Substitutions in a minibinder designed against an N-acetyltransferase domain-containing protein from leotiomyceta

Target sequence: MTNFEIQHCTEEDIPRVFELVSLSFGHDHEYMDAIFPHHDTPAGRKAGSERLLKSFHEDQHGVFLKLVETKSEKIVAAAKWNIYNGGPVPQQPELDGDYWQTEDDKEFAKGMFKEFFTARQRLIEETEAHLAEWELGEHW

Starting binder sequence: QNLEGVRIDLEDVAPPGMSPAEQERHLAAFIKRVIREELGEELSDEEARRLVEGMVRRALRSVS

All structures and effects on binding described here were inferred by computation, and none was measured.

Candidate 1 introduced I8Q + E38Q into the starting design, which served as the initial template, and predicted affinity decreased. Binder Ile8, in the strand, had lain against target Trp81 and Ile83, whereas polar glutamine only grazed the surface. In the first helix, Glu38's salt bridge to target Arg16 became a neutral hydrogen bond. Either loss could have mattered, and the pose shifted.

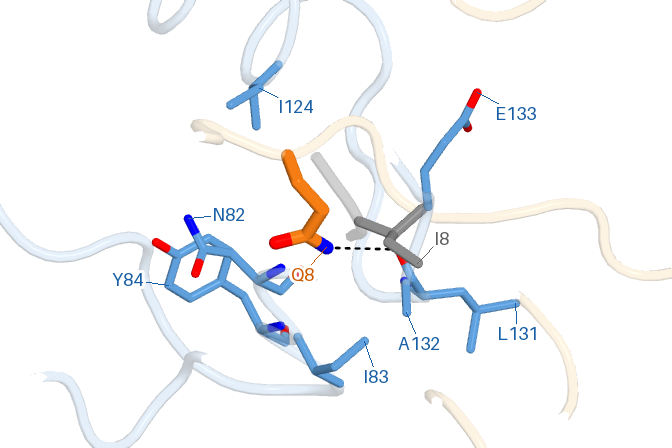
I8Q near target Asn82 and Ile83, with the old side chain gray, the new one orange and target residues blue. Only one of the repeated predictions is pictured each time, with dashes for its possible hydrogen bonds; the discussion ignores those that don't recur across predictions.

Candidate 2, E11D + P20N + E38Q + L43N, was disfavored by the calculation. Binder Glu11 had formed backbone bonds and a salt bridge with target Lys80; the shorter aspartate paired with target Arg120 instead. In the shifted pose, Asn20 left target Thr127, Gln38 lost the bridge to target Arg16, and Asn43 scarcely reached target Phe4.

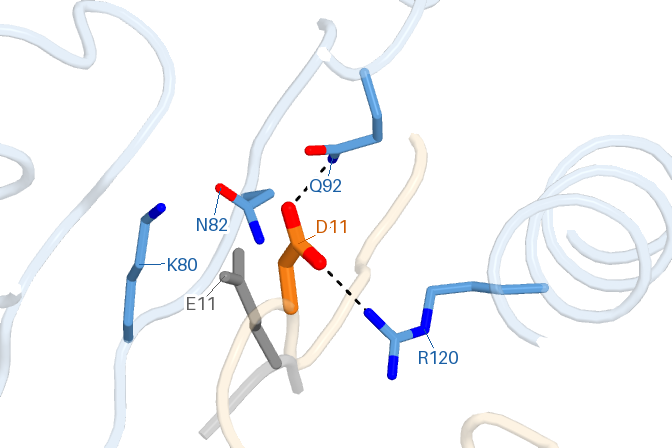
E11D with target Lys80, Asn82 and Arg120.

With P15F + P16S + V34I + V56I, predicted affinity decreased. The binder's loop prolines had rested on target Phe25, Tyr31 and Phe116, and their replacements kept only Phe116 of these. Both new isoleucines retained the valines' contacts, suggesting that the loop was responsible, although the pose also moved.

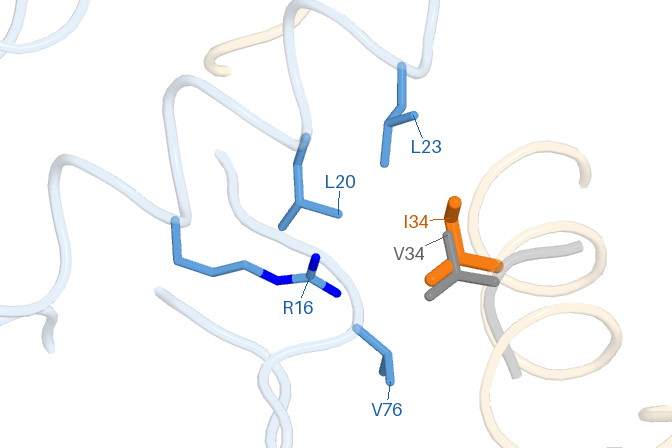
V34I with target Leu20, Leu23 and Val76.

The calculation favored candidate 4, R7K + V34R + V56K + R58E, which became the template. In the binder's second helix, Lys56 kept valine's contact with target Trp81 and added a hydrogen bond to target His130, while Glu58 bonded to target His8. These polar pairings may have outweighed Lys7's loss of a backbone bond to target Tyr84. Arg34 moved from target Leu20 and Val76 to Leu23. No substitution was tested alone.

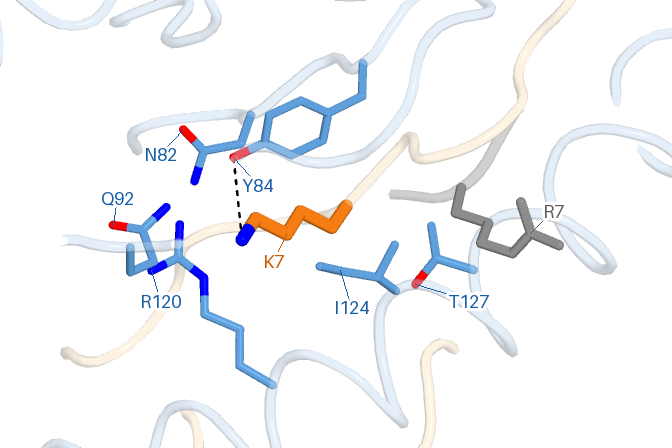
R7K near target Tyr84 and Ile124, with the old binder laid onto the new pose.

D12F + E41V left predicted affinity essentially unchanged, and the template was retained. Binder Asp12, in the loop after the strand, had touched only target Val21; phenylalanine also reached Phe36, Leu52 and Lys80. Val41, however, gave up a hydrogen bond to target Thr2, possibly offsetting the added hydrophobic contact.

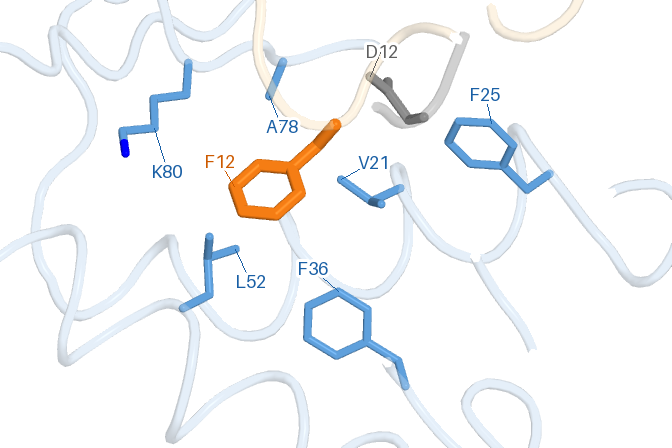
D12F among target Val21, Phe36, Leu52 and Lys80.

Candidate 6 carried L10Q + D12F, and predicted affinity increased. Binder Phe12 occupied the same largely hydrophobic site, this time with Glu41 intact. In the strand, Leu10 had only brushed target Ala79, whereas Gln10 lay against target Trp81. The credit could not be divided between them, and both were carried into the new template.

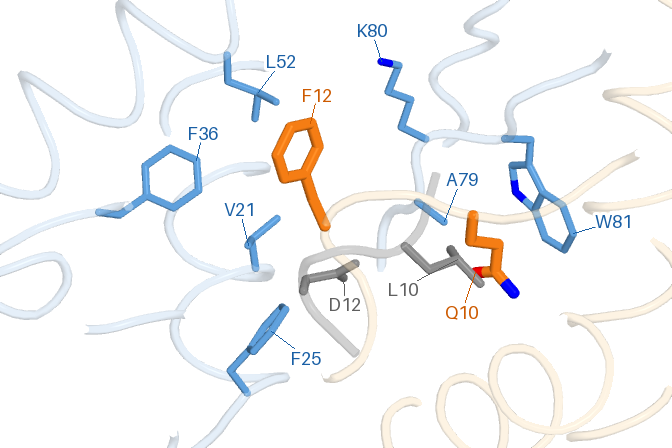
L10Q + D12F near target Phe36, Leu52 and Trp81, with the old binder laid onto the new pose.

P15L + I35V was disfavored by the calculation. Binder Leu15 preserved proline's contacts with target Phe25 and His29, but the smaller Val35 in the first helix held target Phe4 without reaching Val76. Poorer filling there was a plausible cause, as was the nearby loop's loss of a hydrogen bond to target Ser24.

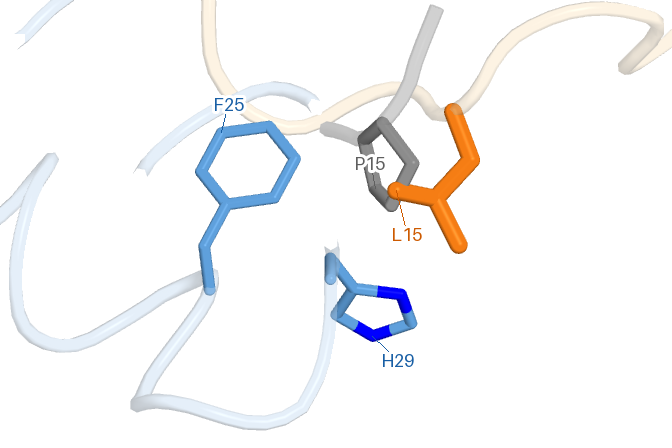
P15L beside target Phe25 and His29.

For K7R + E53D, predicted affinity stayed about the same. Binder Arg7, like lysine in this template, bonded through its backbone to target Tyr84 and touched Ile124. Asp53 remained against target Trp134 and added a hydrogen bond. Both substitutions conserved charge, and neither was adopted.

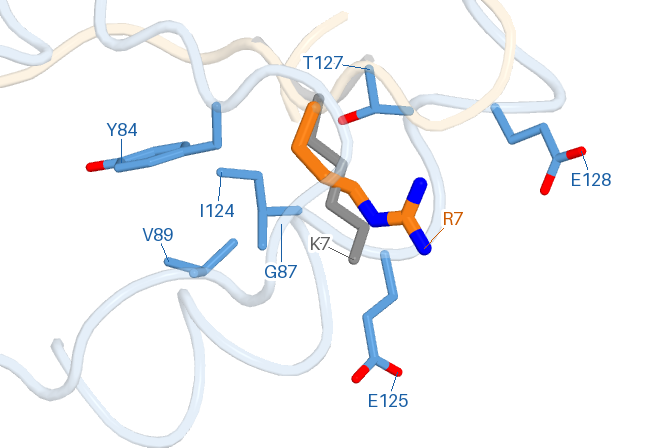
K7R with target Tyr84, Ile124 and Thr127.

Candidate 9, Q10N + V13P + P15L + H26A, was neither favored nor disfavored by the calculation. Binder Asn10 gained a hydrogen bond to the backbone of target Lys80, and Leu15 exchanged target His29 for Tyr31 and Phe116. Pro13 and Ala26 each lost a hydrogen bond to target Ser24. Gains and losses may have balanced, and the template stood.

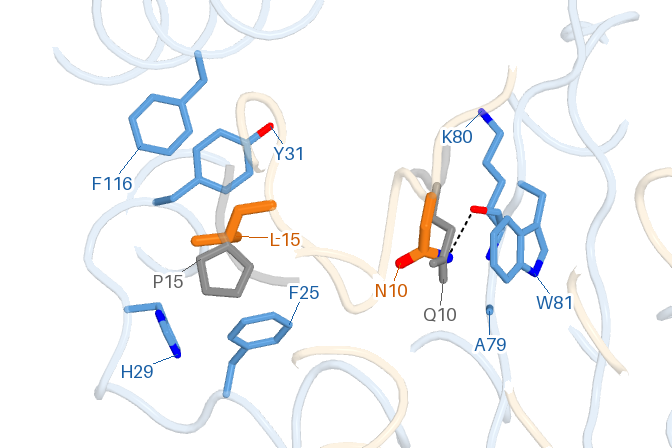
Q10N + P15L with target Phe25, Tyr31, Lys80 and Trp81.

The single substitution P20R sharply decreased predicted affinity. Both residues touched target Thr127, so local contacts did not explain the result. Proline may have helped set the start of the binder's first helix, since further along it Glu24 and Ile31 lost contact with target Trp81 and Ala77, respectively.

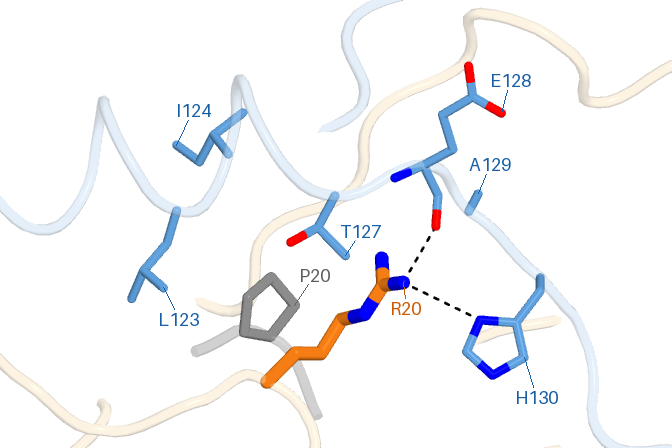
P20R beside target Thr127.

Predicted affinity was next computed for I8V + R57Q, and it decreased. Binder Val8 still met target Trp81 and Ile83, though with less hydrophobic bulk. Arg57, in the second helix, had lain against target Trp134, and glutamine found no stable partner. Either shortening could have contributed.

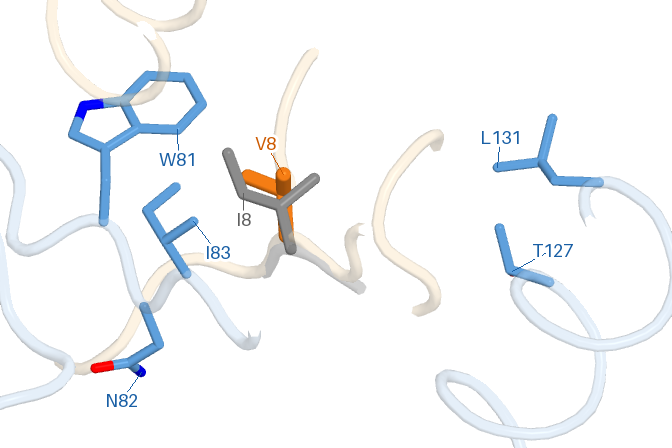
I8V with target Trp81 and Ile83.

Candidate 12, the charge reversal E11K, was disfavored by the calculation. Binder Glu11 had formed a salt bridge with target Lys80 and a hydrogen bond with Asn82, despite lying near the acidic Asp59. Lysine kept the backbone pairing and bonded to target Gln92, but placed a positive charge beside Lys80. Replacing attraction with repulsion probably explained the decline.

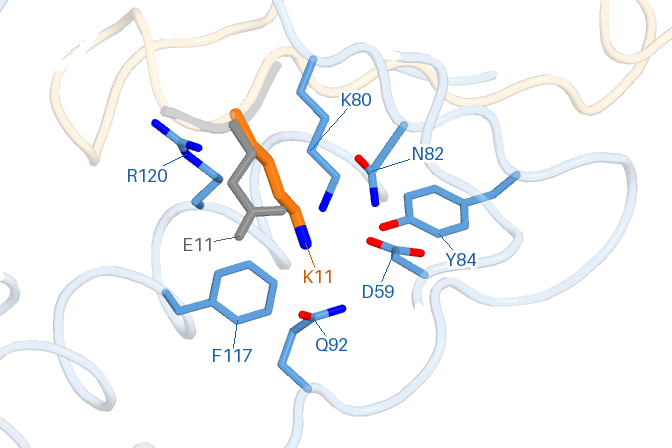
E11K with target Asp59, Lys80, Asn82 and Gln92.

S19P + F30H + I35V + E58R produced a large decrease in predicted affinity, and the binder docked differently. Its Phe30 had covered target Leu20, Leu23, Ser24 and Ala77, whereas His30 met Trp81. Val35 moved from target Phe4 to Ile6, Arg58 left target His8 for the region around Gly62, and Pro19 made no lasting contact. The rearrangement obscured individual effects.

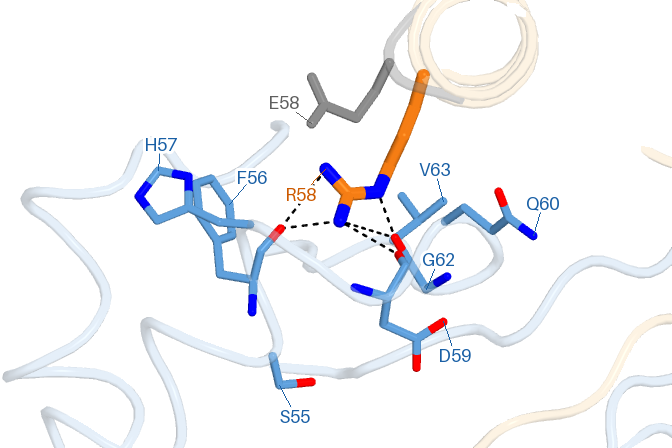
E58R near target Phe56, Asp59 and Gly62, with the old binder laid onto the new pose.

Candidate 14, I8H + L39F + K56E + E58W, was strongly disfavored by the calculation. The binder could not be placed reliably, so its new contacts were unknown. In the template, Ile8 and Lys56 had both touched target Trp81, Leu39 had met target Phe4, and Glu58 had bonded to target His8. Changing size, polarity or charge at all these sites may have been too disruptive.

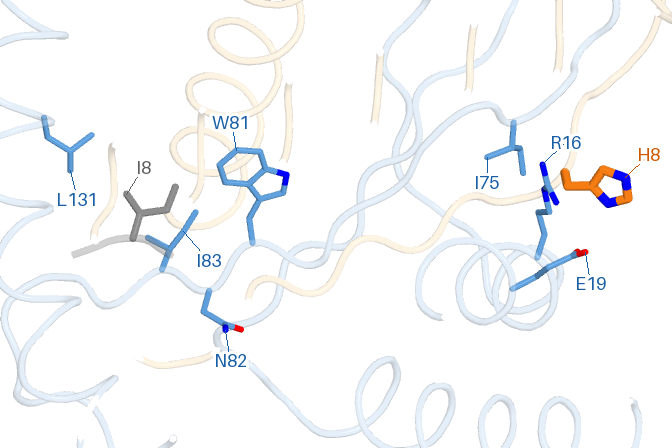
I8H near target Trp81 and Ile83, with the variant laid onto the template's pose.

With L60V + R61N, late in the binder's second helix, predicted affinity decreased steeply. Leu60 had contacted target Ile83 and Trp134, while Arg61 had only skimmed target His8. Neither replacement held a contact, and the pose shifted. Shorter hydrophobic reach was a possible cause, as was the lower helix propensity of both new residues.

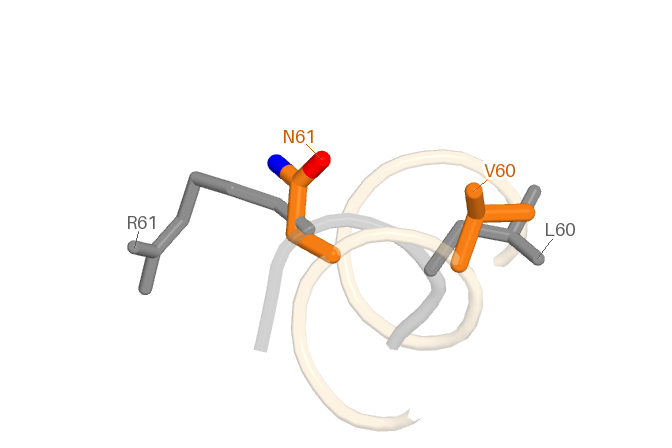
L60V + R61N, with the old binder laid onto the new pose and no target residue close enough to draw.

Candidate 16 carried F30S alone, and predicted affinity increased. The binder exchanged phenylalanine's broad contact with target Leu20, Leu23, Ser24 and Ala77 for a hydrogen bond to Ser24. Binder Arg34, one helical turn away, now reached target Leu20, suggesting that the smaller side chain made room for it. This candidate became the template.

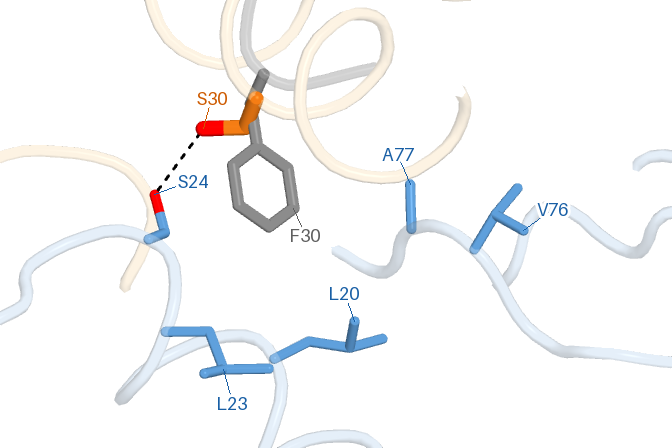
F30S with target Leu20, Leu23 and Ser24.

K7G + R50V was disfavored by the calculation. Binder Lys7 had paired with the backbone of target Tyr84 and touched Ile124 and Glu125; glycine bonded only to the backbone of target Asn82. Val50 lost arginine's contact with target Trp134. The pose shifted and the binder's N-terminal segment left target Ala129 and His130, perhaps because glycine loosened the strand.

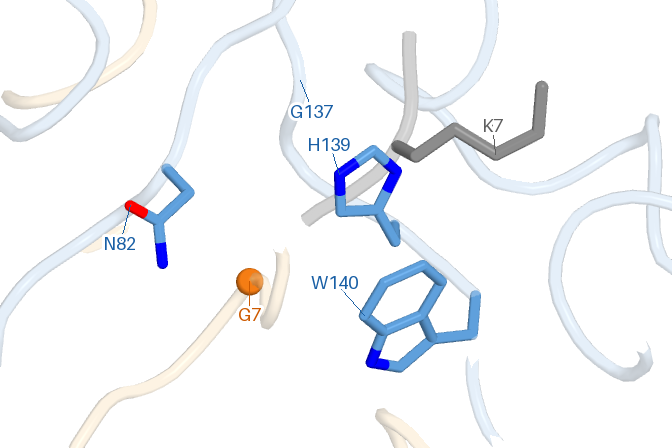
K7G near target Asn82, with the old binder laid onto the new pose.

Candidate 16 was the best design overall, carrying R7K + L10Q + D12F + F30S + V34R + V56K + R58E. Its predicted affinity was far higher than that of the starting design, and its interface was modelled with confidence.

Final binder sequence: QNLEGVKIDQEFVAPPGMSPAEQERHLAASIKRRIREELGEELSDEEARRLVEGMKREALRSVS

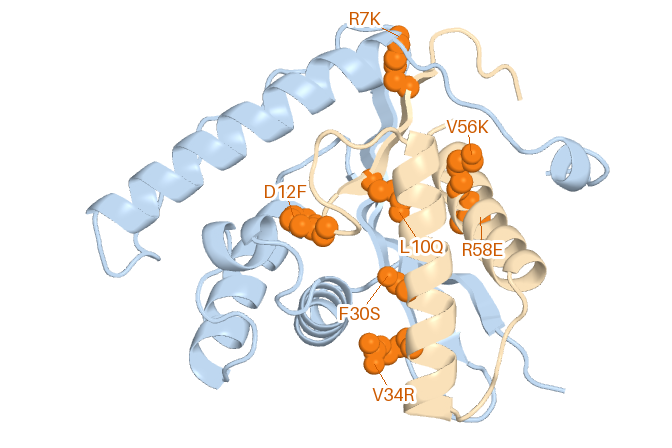
The final complex, with the target pale blue, the binder pale orange and side chains differing from the start as orange spheres.

The predictions favored a binder strand paired with the target backbone at Lys80, Asn82 and Tyr84. It carried a long basic residue at binder position 7, isoleucine at 8 against target Trp81 and Ile83, and glutamate at 11 facing target Lys80. The best combination added glutamine at 10 and an aromatic ring at 12, reaching target Val21, Phe36 and Leu52. On the helices, the predictions favored proline at binder position 20 and a small hydrogen-bonding residue at 30 facing target Ser24. Arg34, Lys56 and Glu58 were supported only as part of a group, while the binder's hydrophobic Ile35 and Leu60 and its acidic Glu38, paired with target Arg16, persisted throughout.

The clearest substitutions to avoid, by these predictions, were arginine at binder position 20 and lysine at 11. Less certainly, because other substitutions accompanied them, the calculation disfavored glycine at 7, polar or smaller residues at 8, replacing both loop prolines, neutralizing position 38, and shortening the side chains at 35 and 60.